# Substitutions in a nanobody against a Pop8-like protein

The starting design was a 125-residue nanobody modelled against a ribonucleases P/MRP subunit Pop8-like domain-containing protein from Strophariaceae.

Target sequence: MQTTFLKAENFYFRLKVAPPTKNDLAIRKTIADALSQSFGQTSAATFLDILWTSEDGKECVIRVQRGDATKVAAALASWKELPRLSVSNESAFLPSILPTNGGL

Starting design: DVQLVESGGGSVQAGGSLRLSCAASGKLFNPLFKGWFRQAPGKEREGVAAGDPDDGSLYYADSVKGRFTVSLDNAENTVYLQMNSLKPEDTALYYCAAIVKVPPSPSHSQIIWYWGQGTQVTVSS

Co-folded model of the target and the binder:
Amino acid sequence: MQTTFLKAENFYFRLKVAPPTKNDLAIRKTIADALSQSFGQTSAATFLDILWTSEDGKECVIRVQRGDATKVAAALASWKELPRLSVSNESAFLPSILPTNGGL
Amino acid sequence: DVQLVESGGGSVQAGGSLRLSCAASGKLFNPLFKGWFRQAPGKEREGVAAGDPDDGSLYYADSVKGRFTVSLDNAENTVYLQMNSLKPEDTALYYCAAIVKVPPSPSHSQIIWYWGQGTQVTVSS
Repeated sequence: MQTTFLKAENFYFRLKVAPPTKNDLAIRKTIADALSQSFGQTSAATFLDILWTSEDGKECVIRVQRGDATKVAAALASWKELPRLSVSNESAFLPSILPTNGGL
Repeated sequence: DVQLVESGGGSVQAGGSLRLSCAASGKLFNPLFKGWFRQAPGKEREGVAAGDPDDGSLYYADSVKGRFTVSLDNAENTVYLQMNSLKPEDTALYYCAAIVKVPPSPSHSQIIWYWGQGTQVTVSS
């Protein structure tokens, strides 16, 4: 007997945040609220990992499961409360979306 | 502090093979990315092949697909790049890189890039 566990592939969004919000919990709550508003209360429990927040609080990078990417993008696009979160870049390849820290 | 050290570079004839290794000097916590970049003279650094340590997915640049194989050995903190059917255009300085998530302190998430010093791969006609 064979049992296969599917591991969801990761997907990444770079978000602009207005007004600036550096607190990860505040960003997490906003995304959960956006998901709940667009797709119902159970969607607020969608897996979300905040990987990086800029020092000025104007940007962040989040990780979601690839199967949830469209749902997350749609929820953020429909969200009209503050803070506003808008997708500036998206990719399955993390380095293309993170700031470089100048390792040269 | 953690350092990445590449090995396995060298000179080879076109059509040959090389195997690159990248070992970390210490444990990387919460790795998000482990992989290989390369930079040829006069060109920008480009991603070659990489793995996501969390979901096991692998990335390959189109120019190396089917010829290069990346593998992760998380138990040994090592990433490998098997390079087969090498071409002169594969000549470059190859860098190992890792990205790790720093635990929040106190309220926001940060990341760190680690880079190796690079190992030269030269493929002659």

All structures and outcomes here were computed, with no experimental check. Numbering is sequential along each chain, and residues belong to the binder unless assigned to the target.

CDR3 lay along a target strand, where Lys101 formed a salt bridge with target Asp49 and Ser109 hydrogen-bonded to target Asp24, Ile50 and Thr53. Leu32, Phe33, Phe37, Ile99, Ile111 and Trp113 covered a hydrophobic surface comprising target Leu51, Trp52, Phe93, Leu94, Pro95 and Leu98. CDR2 met target Glu9, Asn10 and Tyr12.

Each design was compared with its parent, the best design up to that point.

## Asp55 to Tyr and Ile111 to Trp

This design was predicted to associate far less readily than the parent, and no reliable pose emerged. Asp55 had touched target Glu9 and Asn10, and Ile111 had rested against target Trp52 and Leu98. Either new ring may have been too bulky.

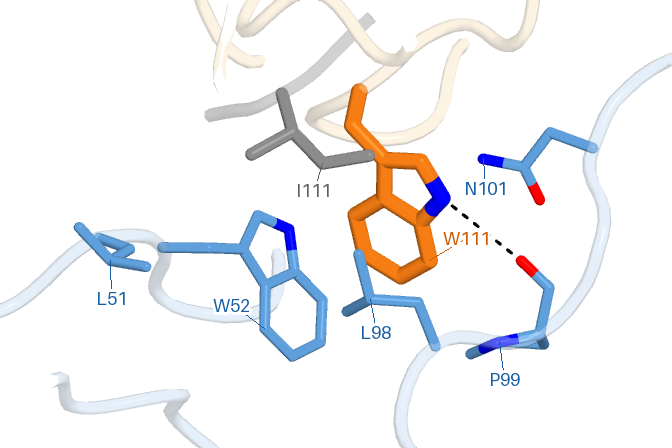
Ile111 to Trp near target Trp52 and Leu98, with the old side chain gray, the new one orange and target residues blue. Only one of the repeated predictions is pictured each time, with dashes for its possible hydrogen bonds; the discussion ignores those that don't recur across predictions.

## His108 to Arg and Ile112 to Lys

Predicted binding surpassed the parent's, and both CDR3 substitutions were carried forward. His108 had touched target Lys22, whereas Arg108 lay along target Thr53, Ser54 and Glu55, hydrogen-bonding to the backbone. A long, positive side chain plausibly suited this polar, acidic stretch. Position 112 made no stable contact either way, though its contribution was not separated.

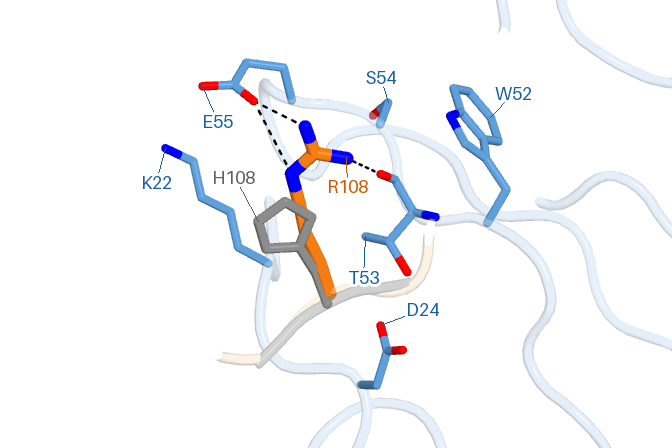
His108 to Arg with target Lys22, Thr53, Ser54 and Glu55.

## Tyr59 to Phe and Arg108 to Glu

With this pair in place, the binder was expected to bind worse. Phe59 in CDR2 kept its contact with target Phe93, but Glu108 lost arginine's contacts, and neighbouring Ser109 lost backbone hydrogen bonds. Repulsion from target Glu55 was a plausible cause.

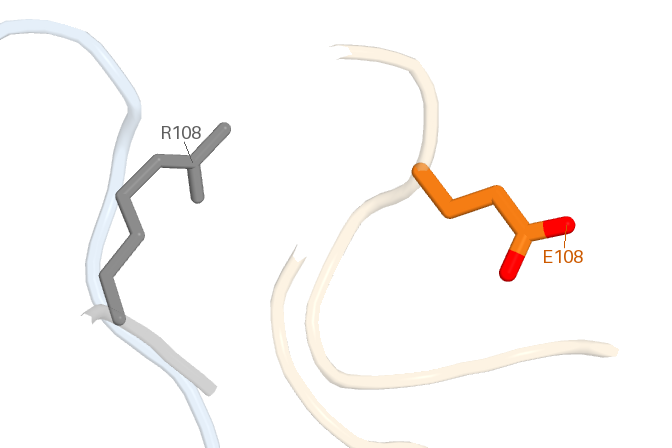
Arg108 to Glu, with the old binder overlaid on the new pose and no target residue near enough to draw.

## Asp55 to Thr

The model suggested that Asp55 to Thr raised affinity, and it was kept. Threonine gave up a hydrogen bond to the target Asn10 backbone and settled against target Ala8 and Glu9. Removing a negative charge beside that glutamate, without adding tyrosine's bulk, may have outweighed the loss.

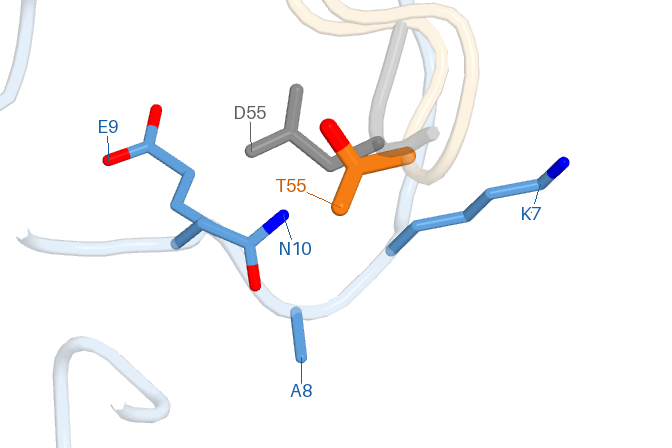
Asp55 to Thr with target Ala8, Glu9 and Asn10.

## Phe33 to Tyr, Ser57 to Gly and Ser107 to Thr

This design was computed to associate far less readily. Tyr33 in CDR1 still met target Phe93 and Pro95, and Thr107 in CDR3 kept the backbone bond to target Asp24. However, position 107 lost target Asn23, position 57 its faint contact with target Glu9, and Ile111 its contact with target Leu51.

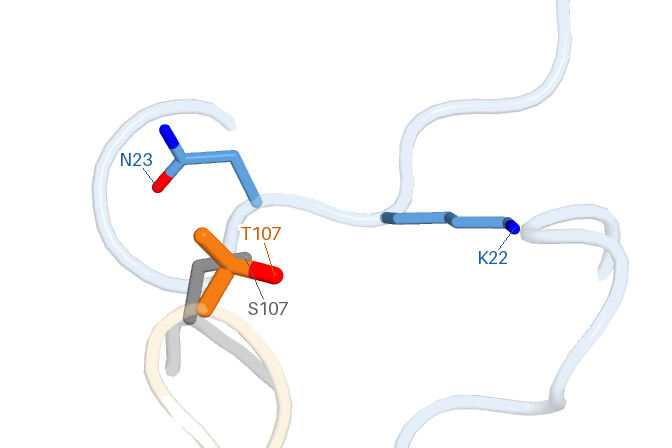
Ser107 to Thr with target Lys22 and Asn23.

## Phe33 to Tyr and Ser107 to Thr

Predicted binding trailed the parent's. Both positions kept their partners and Ile111 again lost target Leu51, so the contacts explained little. The drop was smaller with Ser57 retained, suggesting that glycine had added its own cost, perhaps by loosening CDR2.

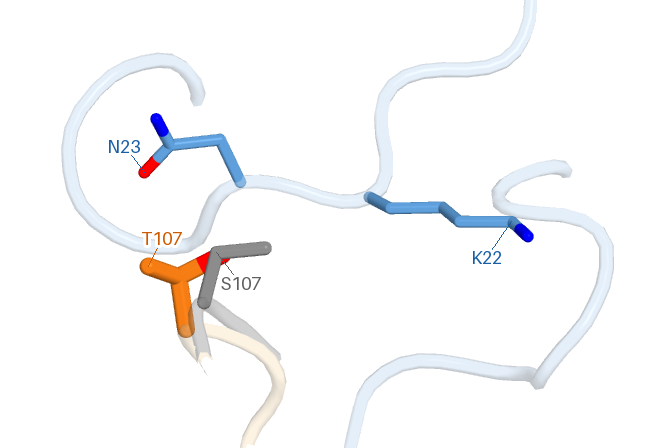
Ser107 to Thr beside target Lys22 and Asn23.

## Asp54 to Tyr, Lys101 to Pro and Ile111 to Thr

With these substitutions, the binder was expected to bind far worse and could not be placed reliably. The original residues had supplied a hydrogen bond to target Asn10, the salt bridge to target Asp49 and hydrophobic packing around target Trp52, respectively. Any of these could have mattered, and proline may also have distorted CDR3.

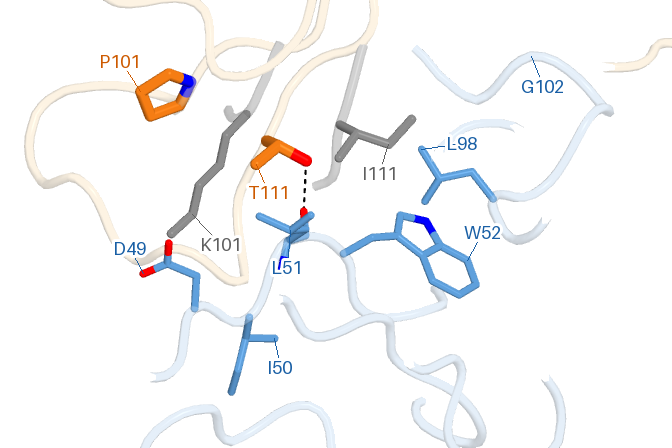
Ile111 to Thr and Lys101 to Pro with target Asp49, Leu51, Trp52 and Leu98.

## Gly56 to Met, Pro104 to Ala and Gln110 to Gly

The model suggested higher affinity, and all three were carried forward. Their own contacts did not explain it: Met56 in CDR2 and Ala104 in CDR3 had no stable partners, and Gly110 only grazed target Leu51 and Trp52, as glutamine had. Ser107 gained a hydrogen bond to the target Lys22 backbone, so CDR3 may have settled more comfortably.

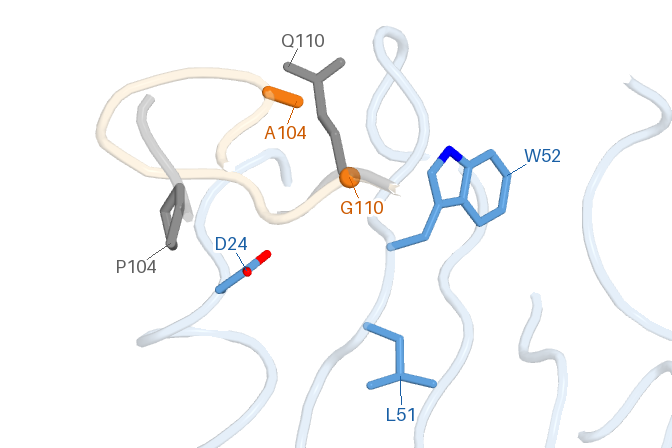
Gln110 to Gly and Pro104 to Ala with target Asp24, Leu51 and Trp52.

## Tyr59 to Gly and Ser109 to Arg

This design was predicted to associate far less readily. Gly59 gave up most of the contact with target Phe93. Arg109 kept the backbone pairing with target Thr53 but lost serine's hydrogen bonds to target Asp24 and Ile50, while Asp54 and Lys101 also lost hydrogen bonds. Arginine was probably too large here, though either substitution could have hurt.

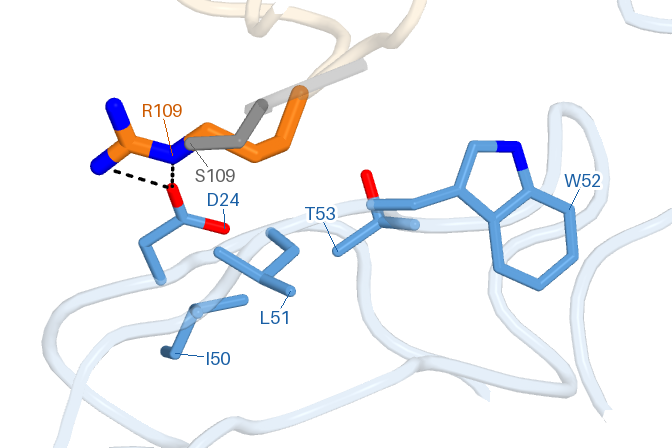
Ser109 to Arg with target Asp24, Ile50 and Thr53.

## Met56 to Tyr

Predicted binding by the Met56 to Tyr design resembled the parent's. The ring reached target Lys7, where methionine had made no lasting contact, but this brought no evident benefit and Met56 stayed.

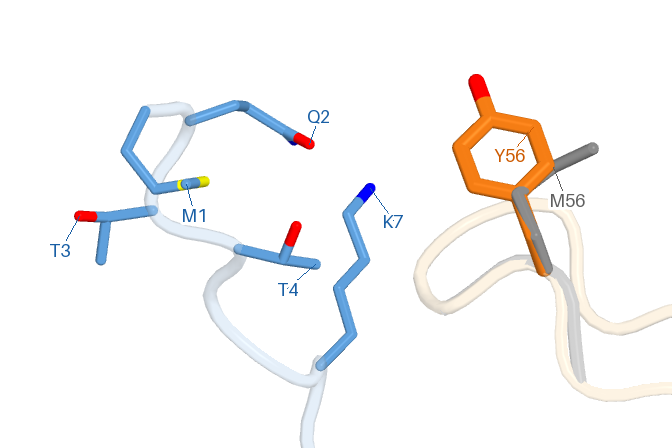
Met56 to Tyr with target Thr4 and Lys7.

## Ser57 to Arg and Arg108 to Lys

With this pair, the binder was expected to bind far worse, even though Arg57 turned a faint contact with target Glu9 into a salt bridge. Lys108 lost target Lys22 and Glu55 and the hydrogen bond to target Thr53. Arginine's broad, hydrogen-bonding tip may matter at 108 beyond its charge, although a cost from Arg57 could not be excluded.

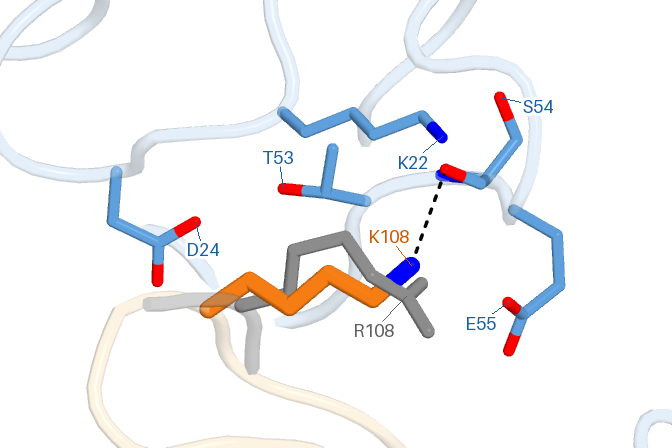
Arg108 to Lys with target Lys22, Thr53, Ser54 and Glu55.

## Lys101 to His

The model suggested that Lys101 to His lowered affinity. Histidine kept the contacts with target Ile50 and Leu51 but lost the salt bridge to target Asp49. Being shorter and mostly uncharged, it was probably a poor partner for that carboxylate.

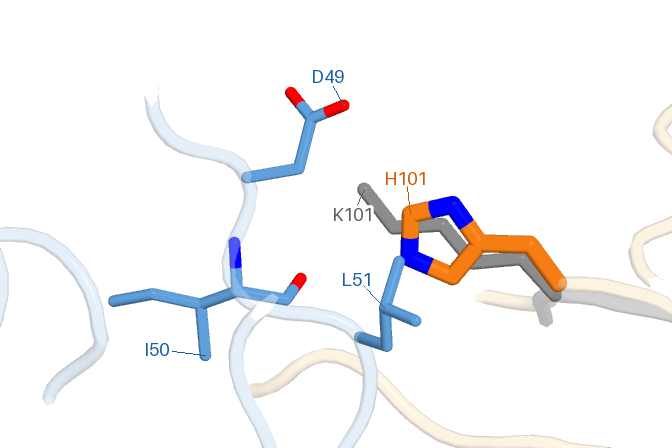
Lys101 to His with target Asp49, Ile50 and Leu51.

## Pro103 to Arg and Trp113 to Phe

This design was computed to associate less readily. Position 103, previously unengaged, gained a salt bridge to target Asp24, while the smaller ring at 113 traded target Pro95 for Leu98. Across the interface, CDR2 lost hydrogen bonds to target Asn10 and Tyr12, which may have outweighed the gain.

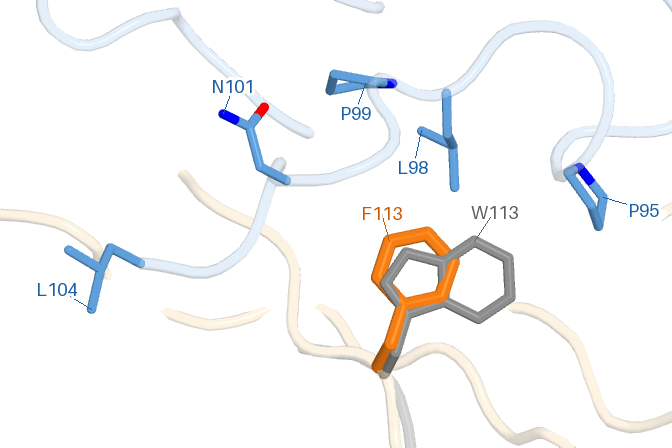
Trp113 to Phe with target Pro95 and Leu98.

## Trp113 to Tyr

Predicted binding by the Trp113 to Tyr design trailed the parent's. Like phenylalanine, tyrosine shifted from target Pro95 to Leu98, and Asp54 again lost its bond to target Asn10. This lone substitution suggested that tryptophan's larger ring helped seat the binder.

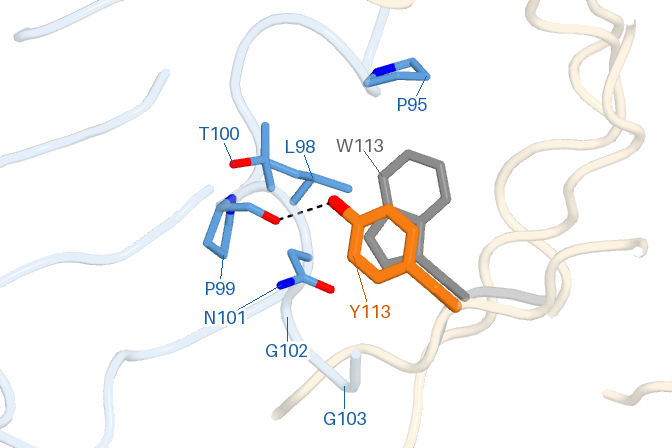
Trp113 to Tyr with target Pro95, Leu98 and Pro99.

## Tyr59 to Lys

With Tyr59 to Lys in place, the binder was expected to bind about as well, and the parent stayed. Lysine exchanged packing against target Phe93 for contact with target Ala92 and a salt bridge to target Glu9, but sat near the positive target Arg66. These effects may have cancelled.

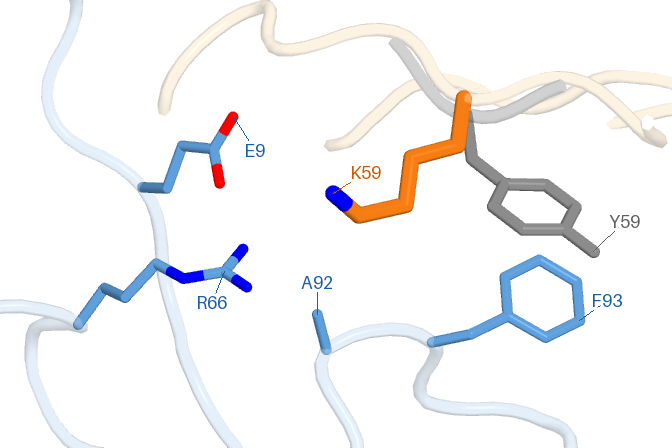
Tyr59 to Lys with target Glu9, Arg66, Ala92 and Phe93.

## Ser57 to Asp and Tyr59 to Leu

The model suggested that affinity stayed about where it was, and neither substitution was kept. Leu59 preserved contact with target Phe93, and Asp57 hydrogen-bonded to the target Glu9 backbone. Asp52 and Asp54 lost bonds to target Tyr12 and Asn10, possibly an even trade.

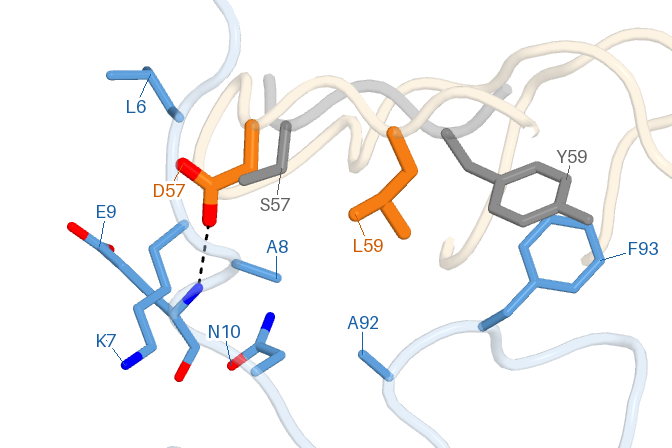
Ser57 to Asp and Tyr59 to Leu with target Ala8, Glu9 and Phe93.

## Tyr59 to Leu, Lys101 to Glu and Arg108 to Lys

This design was predicted to associate far less readily, with no dependable pose. Leu59 had been tolerated alongside Asp57, so likelier causes were the charge reversal facing target Asp49 and the loss of arginine along target Thr53 to Glu55.

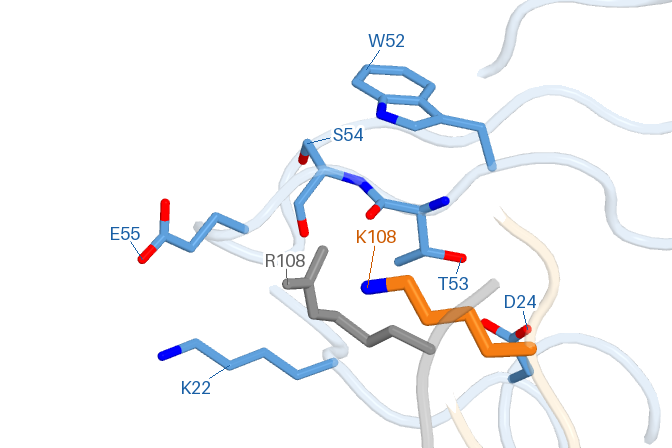
Arg108 to Lys, overlaid on the parent's pose, with target Thr53, Ser54 and Glu55.

## Ser107 to Tyr

Predicted binding by the Ser107 to Tyr design resembled the parent's, so serine stayed. Tyrosine lost the hydrogen bond to target Lys22 but kept contact with target Asn23 and the backbone pairing with target Asp24, which needs no particular side chain.

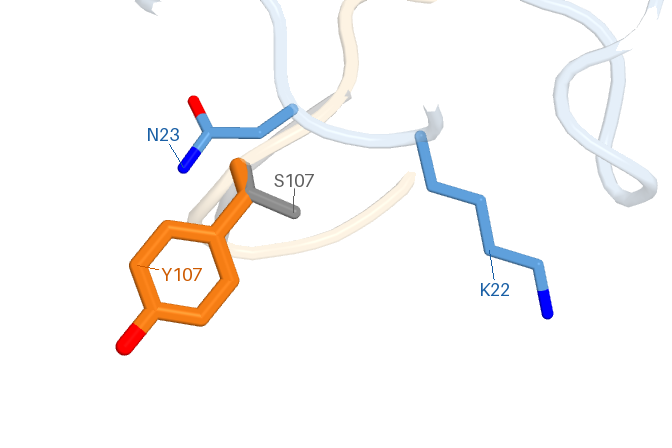
Ser107 to Tyr with target Lys22 and Asn23.

## Phe33 to Val, Leu58 to His and Ser107 to Leu

With these substitutions, the binder was expected to bind worse. Leu107 made the same contacts as the tolerated tyrosine, and position 58 in CDR2 remained unengaged. Val33 traded target Phe93 for Leu94, making lost aromatic packing the leading suspect, though it was not tested alone.

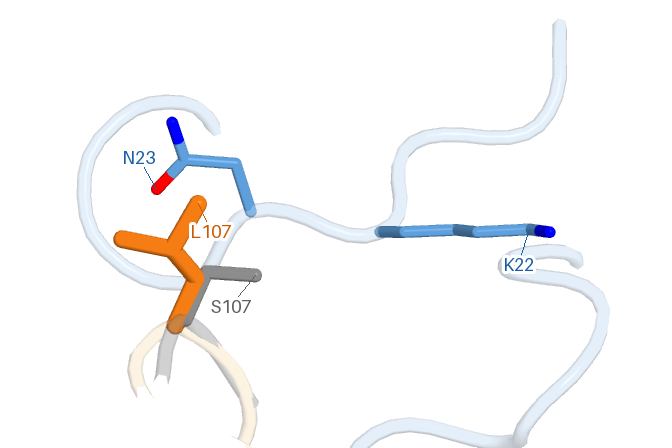
Ser107 to Leu with target Lys22 and Asn23.

## What this target wants from a binder

The best design combined Asp55 to Thr, Gly56 to Met, Pro104 to Ala, His108 to Arg, Gln110 to Gly and Ile112 to Lys. It had a confidently modelled interface and was predicted to bind far better than the start.

Final design: DVQLVESGGGSVQAGGSLRLSCAASGKLFNPLFKGWFRQAPGKEREGVAAGDPDTMSLYYADSVKGRFTVSLDNAENTVYLQMNSLKPEDTALYYCAAIVKVPASPSRSGIKWYWGQGTQVTVSS

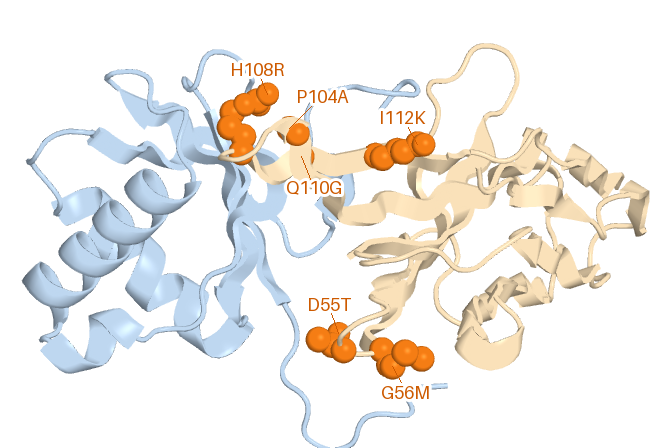
The final complex, with the target pale blue, the binder pale orange and side chains that differ from the start as orange spheres.

In CDR3, the predictions favored lysine at 101 facing target Asp49, arginine at 108 along target Thr53 to Glu55, and a small hydrogen-bonding serine at 109. On the hydrophobic surface, they favored tryptophan at 113 and phenylalanine at 33 around target Pro95, with isoleucine at 111 against target Trp52 and Leu98. In CDR2, they favored a small, neutral threonine at 55 beside target Glu9, while Asp52 and Asp54 held target Asn10. Support was most direct at 55, 101 and 113, which were each changed alone.

Positions 56, 59 and 107 tolerated some variety. The predictions argued against acids at 101 or 108 and smaller rings at 113, and more tentatively against glycine at 57 or 59 and extra bulk at 109 or 111. No design that added a salt bridge improved on its parent, so preserving the existing packing and hydrogen bonds looked the safer priority.